The starting design was an antibody Fv, a heavy and a light variable domain, modelled against a largely helical face of a 4'-phosphopantetheinyl transferase domain-containing protein from a hydrothermal vent metagenome.

Target sequence: MIQGLGIAVVDLPRFREVMDRRGERFLGRIFTKGEIEYCLTQRRPADHFGARYCAKLSYMKARGVFVPFKKIEVVRDAVGRPALKVLGYDETEVSVTMSHDGDIALAETLIITE

Starting design: VH: EVKLLESGPGLVQPSQTLSLTCTVSGFSLTESRLSWVRQPPGKGLEWIAAIYTDGSTKYNSALKSRLSINRDTSKSQVFLKMNSLQTEDTAIYFCTRYDSSTGRIYWGPGTMVTVSS VL: DIQMTQSPPSLSASLGDKVTITCQASQDVWYLLAWYQQKPGKAPRQLIRYAKYLELGTPSRFSGSGSGRDFSFSISNVASEDIASYYCLQRDTGWTFGAGTKLEIK

The predicted pose of the binder on its target:
């Protein structure tokens, strides 16, 4: 049954300002090397980083506890859909969806147990 | 379309104060960092100063004591002042816009400033 | 105060050659390095962002690599339109340009 549901919203312009103003080095504290390489290939890297940040927050909300950001990796499955790979956790089924429209990223995570 | 256009005095005398204006269109000054970069004749590029979307500023440490950068968001203008001009300040001065979403930098055509007696 | 050491200061190449330009930062700048092309009398044009990612409209014969302190920029199959000066830019802490490399064709 459903064990947890989390939703998060990120203001992409503000996320971009943090990247520009505070130095992009903080990305190494939040994102895995795989996430960094994927996002840097995109035309708008900052928005892809913001969406992944949003997805990680939605997972933490679904769990109800803080999880270190780098233990949560946003990946793509075989058909290109977003998925979460959580280091040291594989006992539950996790589904994530992400979208953006205009300047807002949205992510929702669903945790299901048998 | 993003446009940047620098304007300034052209010729100034040593010890005077340089005043430059960058007029922009196609974006809001509250959305992008603006910087000034100069290039002495036959030489390389030198970053001078920036003004960020929140109005905060940063300056080249070697020039900081002589520099002031300001903006008027309602007029879409960024201003650079440099005190105590010397002949070594002779350069083309460029206005630039940094787009944080793409990592791309847009450049104006530059304005020549000659510091000579 | 990040210094960028760019070499060589000038290059002379034949059409079709491969040329390589290097930049070394005085401290770790991660991936926050760009490469610029400047033709005489023109504003600089960004060719590569984040050390290795080509800007839209940059021919595939241009490439960049490196991270941290050591970066390379290469032009394969050099063409006459490649006559220009080339600069690296670190943008981690402040902005620092390399001194530039002037490319000429024999």
């Amino acid at each position: 049954m459903i064990q947890g549901l989390g939703i998060a919203v990120v203001d992409l312009p503000r996320f971009r300002e943090v990247m520009d103003r505070r130095g992009e080095r903080f990305l190494g504290r939040i994102f895995t090397k795989g996430e960094i390489e994927y996002c840097l290939t995109q035309r708008r890297p900052a928005d892809h980083f913001g969406a992944r940040y949003c997805a990680k927050l939605s997972y933490m909300k679904a769990r109800g506890v803080f999880v270190p950001f780098k233990k949560i990796e946003v990946v793509r499955d075989a058909v290109g859909r977003p998925a979460l790979k959580v280091l040291g956790y594989d006992e539950t089924e996790v589904s994530v969806t992400m979208s953006h429209d205009g300047d807002i990223a949205l992510a929702e995570t669903l945790i299901i147990t048998e | 379309e993003v446009k940047l256009l620098e304007s300034g005095p052209g010729l100034v005398q040593p010890s005077q104060t340089l005043s430059l204006t960058c007029t922009v269109s196609g974006f809001s000054l509250t959305e992008s960092r603006l910087s000034w970069v100069r290039q002495p004749p036959g030489k390389g590029l030198e970053w001078i100063a920036a003004i960020y979307t929140d109005g905060s500023t940063k300056y080249n440490s070697a020039l900081k004591s002589r520099l002031s950068i300001n903006r008027d968001t309602s007029k879409s203008q960024v201003f650079l002042k440099m005190n105590s001009l010397q002949t070594e300040d002779t350069a083309i001065y460029f206005c630039t816009r940094y787009d944080s979403s793409t990592g791309r930098i847009y450049w104006g055509p530059g304005t020549m400033v000659t510091v000579s007696s | 105060d990040i210094q960028m050491t760019q070499s060589p200061p000038s290059l002379s190449a034949s059409l079709g050659d491969k040329v390589t330009i290097t930049c070394q930062a005085s401290q770790d700048v991660w991936y926050l390095l760009a490469w610029y092309q400047q033709k005489p009398g023109k504003a600089p044009r960004q060719l590569i962002r984040y050390a290795k990612y080509l800007e839209l409209g940059t021919p595939s014969r241009f490439s960049g690599s490196g991270s941290g302190r050591d970066f390379s920029f290469s032009i394969s199959n050099v063409a006459s339109e490649d006559i220009a000066s080339y600069y690296c830019l670190q943008r981690d802490t402040g902005w620092t340009f390399g001194a530039g490399t002037k490319l000429e064709i024999k």

Residues are numbered sequentially along each chain, and binder residues are labelled heavy or light. The heavy chain faced the target's R16, E17, D20 and R21, with heavy R33 forming a salt bridge to D20. Light R91 paired with the target's E24, and light D28 and light D92 with its R25. Light W30, Y50 and Y53 lay across a more hydrophobic stretch that included the target's L27, I36 and L40.

Every structure described here, and every gain, loss or tie, is a computational estimate rather than a measurement. Each step was built on the best design so far, the baseline, and compared with it.

The first step was heavy T53->S, which was predicted to come out level with the baseline. In CDR-H2, the threonine had hydrogen-bonded to the target's E17, whereas the serine only grazed it. Light L32 meanwhile gained contact with the target's R25. The hydrogen bond appeared dispensable, and the baseline stayed as it was.

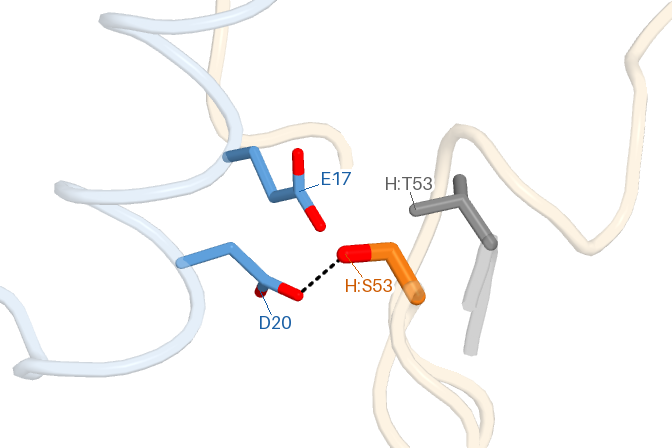
Heavy T53->S near the target's E17 and D20, with the old side chain in gray, the new one in orange and target residues in blue. Throughout, dashed lines are the polar contacts of just the one model drawn; the text goes by what most predictions agree on, which may be fewer bonds.

Heavy S101->A likely favored complex formation. This CDR-H3 serine had rested against the target's R16 and hydrogen-bonded to R44. Alanine kept the R16 contact and gave up the bond to R44, while its backbone formed a hydrogen bond with the backbone of the target's A46. A small nonpolar side chain may have let the loop settle close enough for the main chains to pair. The mutation was carried forward.

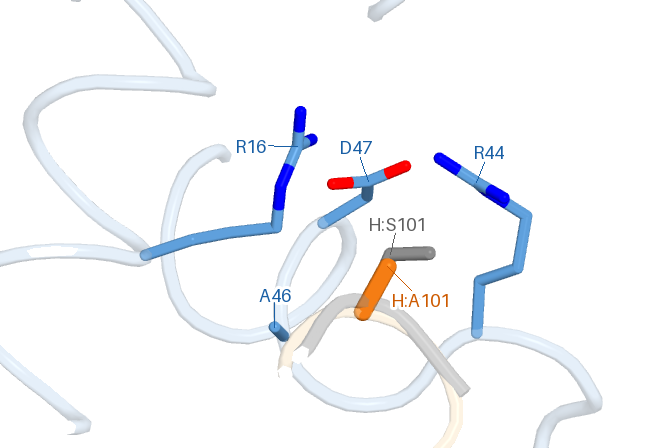
Heavy S101->A with the target's R16, R44, A46 and D47.

Light D92->Y registered as a regression in predicted binding. The aspartate in CDR-L3 had formed a salt bridge with the target's R25. Tyrosine could lie against that arginine but could not balance its charge, and light W30 also lost contact with the target's E24 and L27. Charge pairing seemed more useful here than added surface, and the aspartate stayed.

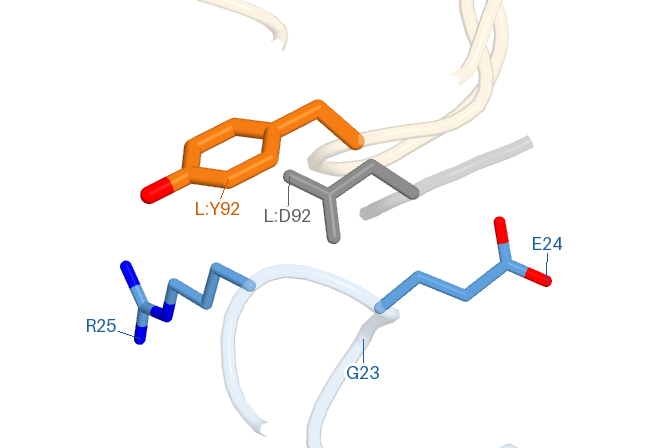
Light D92->Y beside the target's G23, E24 and R25.

The next step combined heavy S100->A with light Y31->I and was expected to come out ahead of the baseline. The CDR-H3 serine had only skimmed the target's R16, D20 and A46, while alanine nestled against R16, whose long aliphatic stem can accommodate a methyl group. In CDR-L1, the tyrosine had brushed the target's L40, and isoleucine remained similarly peripheral, near I36 and L40.

Elsewhere, heavy R33 drew closer to the target's D20, light D28 gained a salt bridge with R25, and light R49 hydrogen-bonded to the backbone of L40, although light W30 lost contact with E24. Neither mutation could be credited alone, and both entered the baseline.

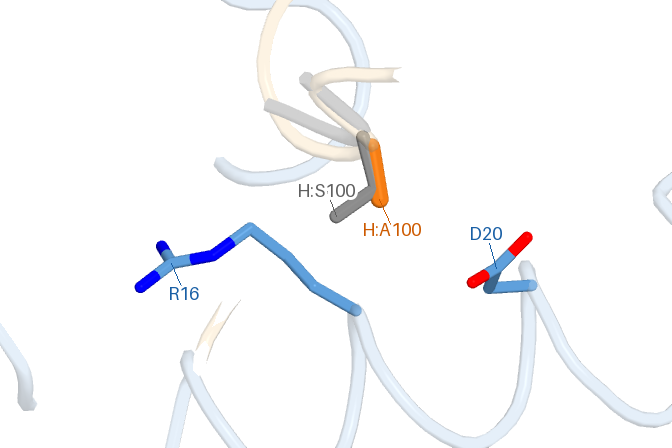
Heavy S100->A with the target's R16 and D20.

Heavy L29->V, heavy A101->S and light Y53->I together likely disfavored complex formation. Heavy position 29, in CDR-H1, made no lasting target contact with either side chain. Restoring serine at heavy 101 removed the backbone bond to the target's A46, and neighboring heavy A100 slipped off R16. In CDR-L2, light Y53 had covered the target's L40 and T41 and hydrogen-bonded to E37, but isoleucine reached only L40. Light K52 also lost a salt bridge with E37. Either region could have caused the decline, and none of the mutations was kept.

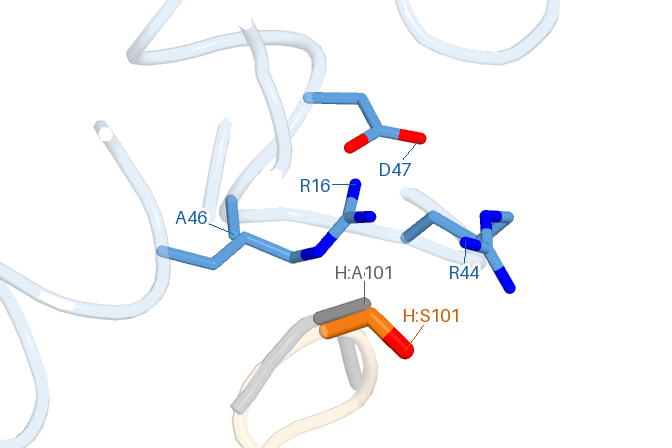
Heavy A101->S near the target's R16, R44, A46 and D47.

Heavy A101->L, on its own, scored as a setback for the modelled complex. Leucine touched the target's R16 and R44, but the backbone bond to A46 disappeared and heavy A100 again left R16. The larger side chain probably held the loop away from the surface. Since alanine had now outperformed both serine and leucine, the position seemed to need a residue both small and nonpolar, and alanine remained.

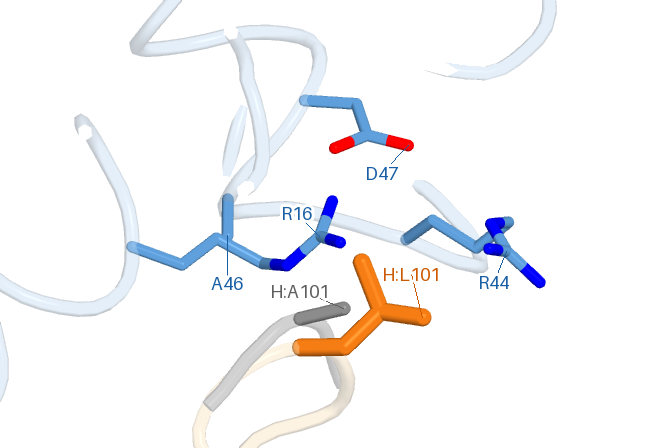
Heavy A101->L with the target's R16, R44, A46 and D47.

One residue further along CDR-H3, heavy T102->L was predicted to draw level with the baseline. Threonine had lightly touched the target's R43, R44 and P45, and leucine made firmer contact with R43. That contact with a target loop brought no evident benefit, so the mutation was dropped.

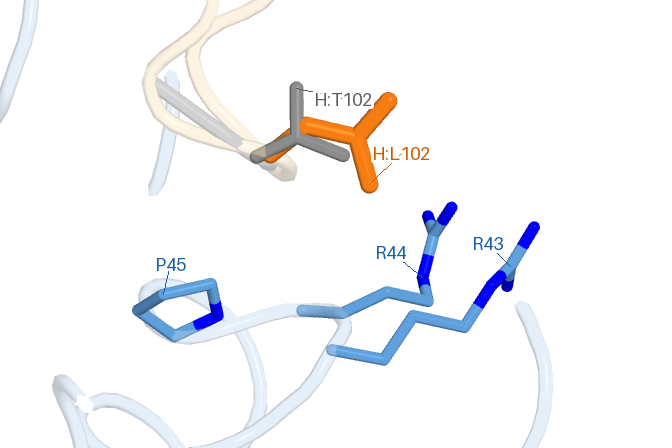
Heavy T102->L beside the target's R43, R44 and P45.

Pairing heavy D54->S with light D92->L likely hindered complex formation. The CDR-H2 aspartate had formed a salt bridge with the target's R21 while sitting close to the like-charged E17. Serine replaced that repulsion with hydrogen bonding to E17, but gave up the bridge. Leucine at light 92 leaned on the target's E24 and no longer paired with R25. Light D28 lost its hold on R25 too, and heavy Y98 lost a hydrogen bond to E24. The result agreed with the earlier loss at light 92, though it left the cost of the heavy mutation unknown. Both aspartates stayed.

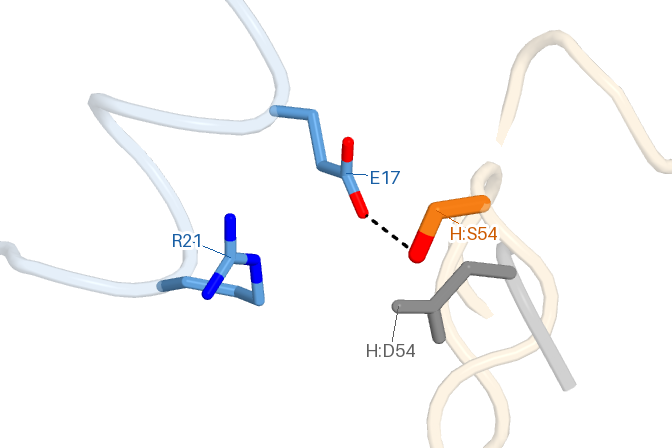
Heavy D54->S with the target's E17 and R21.

The combination of heavy R33->N, heavy Y98->M and light Y53->S marked a large regression in predicted binding. In CDR-H1, asparagine offered the target's D20 a hydrogen bond in place of arginine's salt bridge and close contact. In CDR-H3, tyrosine had lain against D20 and hydrogen-bonded to the target's E24, whereas methionine scarcely reached either. Serine at light 53 lost the target's E37 and T41 and only grazed L40. With both chains weakened at once, the cost could not be apportioned, and the baseline stood.

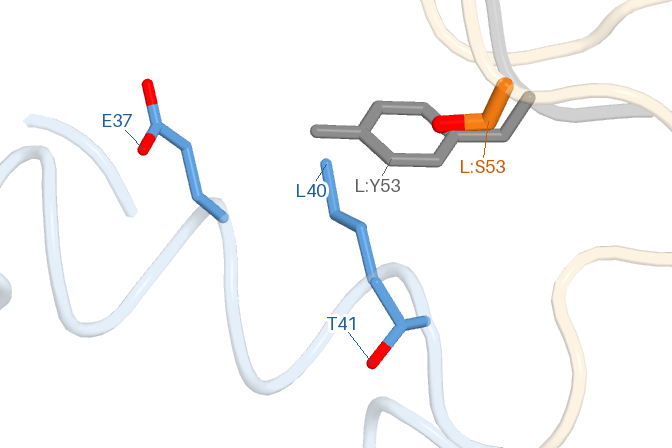
Light Y53->S near the target's E37, L40 and T41.

Heavy S56->E was expected to tie with the baseline. In this background, neither serine nor glutamate at this CDR-H2 position engaged the target steadily, although heavy D54 gained closer contact with the target's R21. The added charge had found no partner and was not retained.

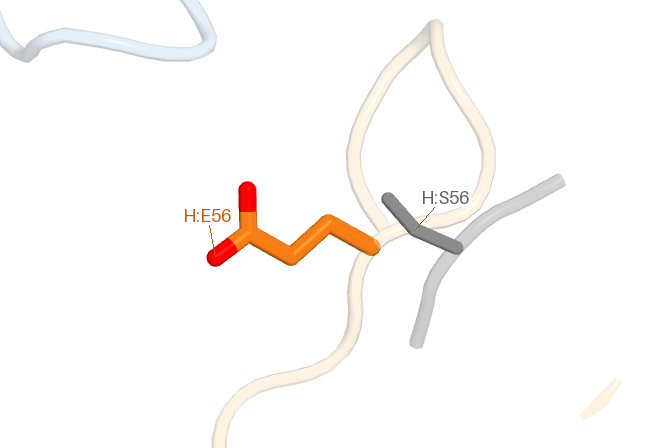
Heavy S56->E, with no target residue close enough to be drawn.

Heavy T53->S, heavy S56->E and heavy R104->Y, made together, likely promoted complex formation. Serine at heavy 53 again gave up the hydrogen bond to the target's E17, but this time heavy E56 formed a salt bridge with R21, against which heavy D54 also settled. Heavy 104, in CDR-H3, had no steady target contact as arginine or tyrosine. Light R49 gained contact with the target's P45 and lost its bond to the backbone of L40.

The two CDR-H2 mutations had each been neutral alone, so the gain could have come from their combination, from an indirect effect of heavy Y104, or from both. All three were carried forward.

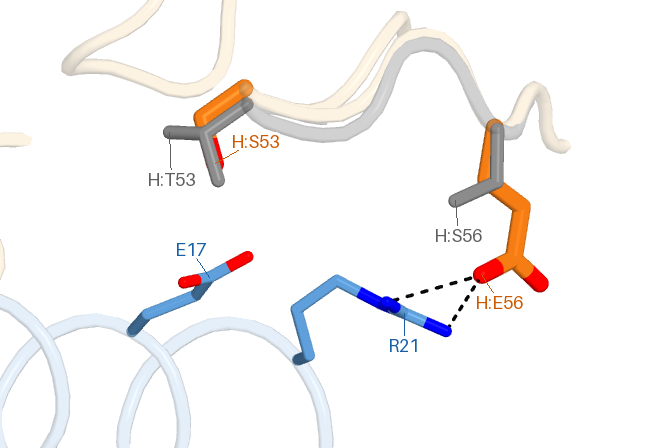
Heavy S56->E and heavy T53->S with the target's E17 and R21.

Heavy D54->T, light R49->D and light Y53->P amounted to a steep predicted decline. Threonine touched the target's E17 and R21 but could not form a salt bridge. Light R49, a framework residue, had hydrogen-bonded to the backbone of the target's Q42 and rested on P45, and the shorter, oppositely charged aspartate did neither. Proline at light 53 kept the target's L40 but lost T41. Any of these losses might have contributed, and the set was discarded.

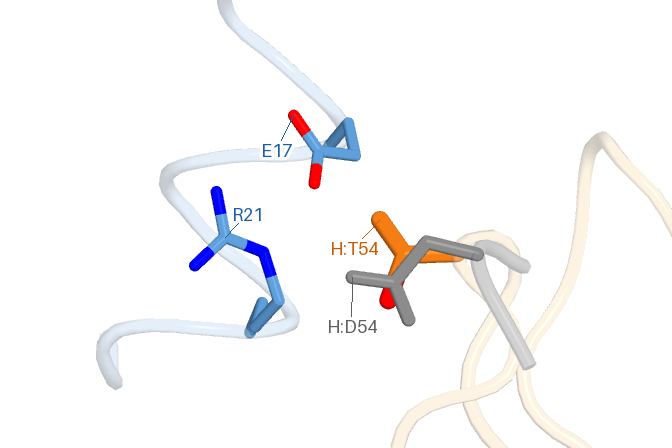
Heavy D54->T beside the target's E17 and R21.

Light Y53->S by itself was predicted to fall far behind the baseline. The tyrosine had spanned the target's L40 and T41, while serine hardly reached L40. Across the interface, heavy E56 also lost its salt bridge with the target's R21. This step isolated a position changed in several unfavorable combinations, and suggested that a broad side chain was needed to cover this patch. The tyrosine was retained.

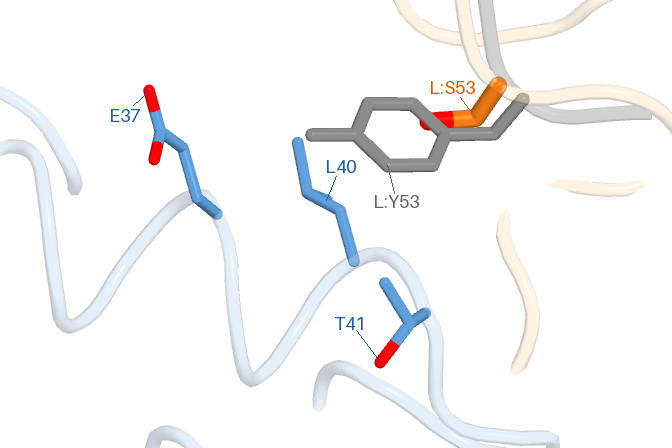
Light Y53->S with the target's E37, L40 and T41.

Heavy R33->K, heavy S53->H and light Y53->N jointly seemed to disfavor complex formation in the model. Lysine preserved the positive charge but lost the salt bridge to the target's D20, perhaps lacking arginine's reach and geometry. Histidine added contact with the target's E17 and R21, where serine had only brushed E17, but heavy Y52 left R21 and heavy A100 left R16. Asparagine touched the target's L40 and hydrogen-bonded to its backbone, yet left T41 uncovered. The new contacts apparently did not repay the losses, and the baseline was unchanged.

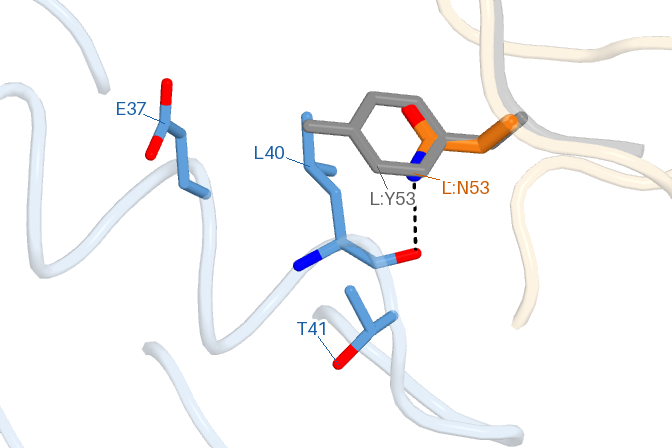
Light Y53->N near the target's E37, L40 and T41.

Heavy Y98->F registered as an improvement in predicted binding. Removing the hydroxyl eliminated the hydrogen bond to the target's E24, and the ring only grazed D20 and E24, where tyrosine had rested against D20. Heavy E56 also lost its salt bridge with the target's R21. These contact changes did not explain the gain. The mutation was carried forward.

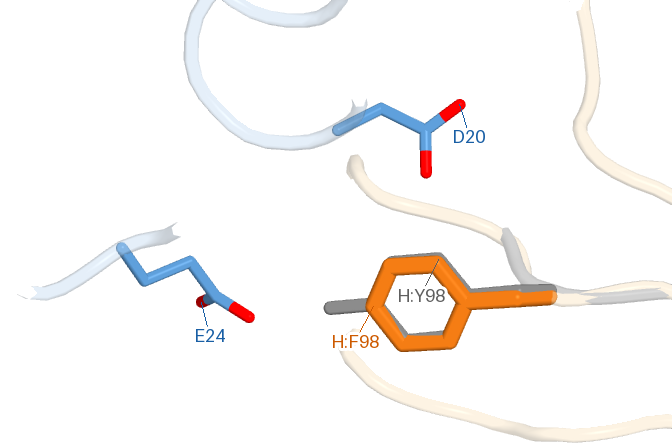
Heavy Y98->F with the target's D20 and E24.

This was the best design overall, predicted to bind far better than the start and with a confidently modelled interface. It carried heavy T53->S, S56->E, Y98->F, S100->A, S101->A and R104->Y, together with light Y31->I.

Final design: VH: EVKLLESGPGLVQPSQTLSLTCTVSGFSLTESRLSWVRQPPGKGLEWIAAIYSDGETKYNSALKSRLSINRDTSKSQVFLKMNSLQTEDTAIYFCTRFDAATGYIYWGPGTMVTVSS VL: DIQMTQSPPSLSASLGDKVTITCQASQDVWILLAWYQQKPGKAPRQLIRYAKYLELGTPSRFSGSGSGRDFSFSISNVASEDIASYYCLQRDTGWTFGAGTKLEIK

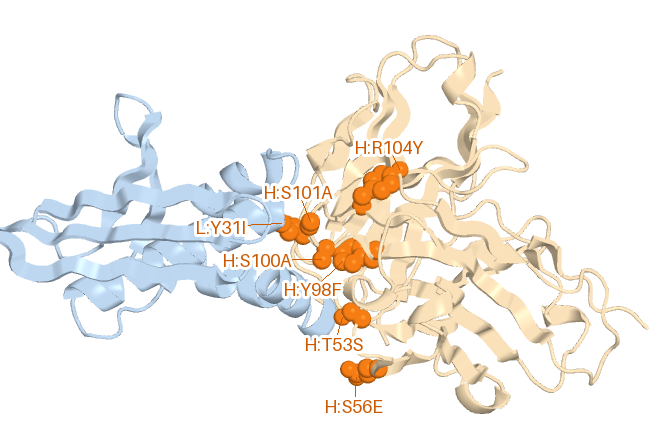
The final complex, with the target in pale blue, the binder in pale orange and side chains that differ from the start as orange spheres.

For this target, the predictions favored complementary charges along the helix: heavy R33 for the target's D20, heavy D54 for R21, light R91 for E24 and light D92 for R25. Of these, the aspartate at light 92 had the most direct support. They also favored broad aromatic cover, above all light Y53 over the target's L40 and T41. Light W30 over the target's R25, L27, G28 and I36, and light Y50 against E24 and L40, persisted but were never varied. Light R49 supplied a long hydrogen-bond donor to the target's backbone at L40 and Q42.

Near the target's R16 and A46, the preferred designs had alanines at heavy 100 and 101, and phenylalanine was favored over tyrosine at heavy 98. The changes to avoid, by these predictions, were bulk or a hydroxyl at heavy 101, a smaller residue at light 53, and loss of the acid at light 92. Replacements of heavy R33, heavy D54 and light R49 also fared poorly, though only ever alongside other mutations.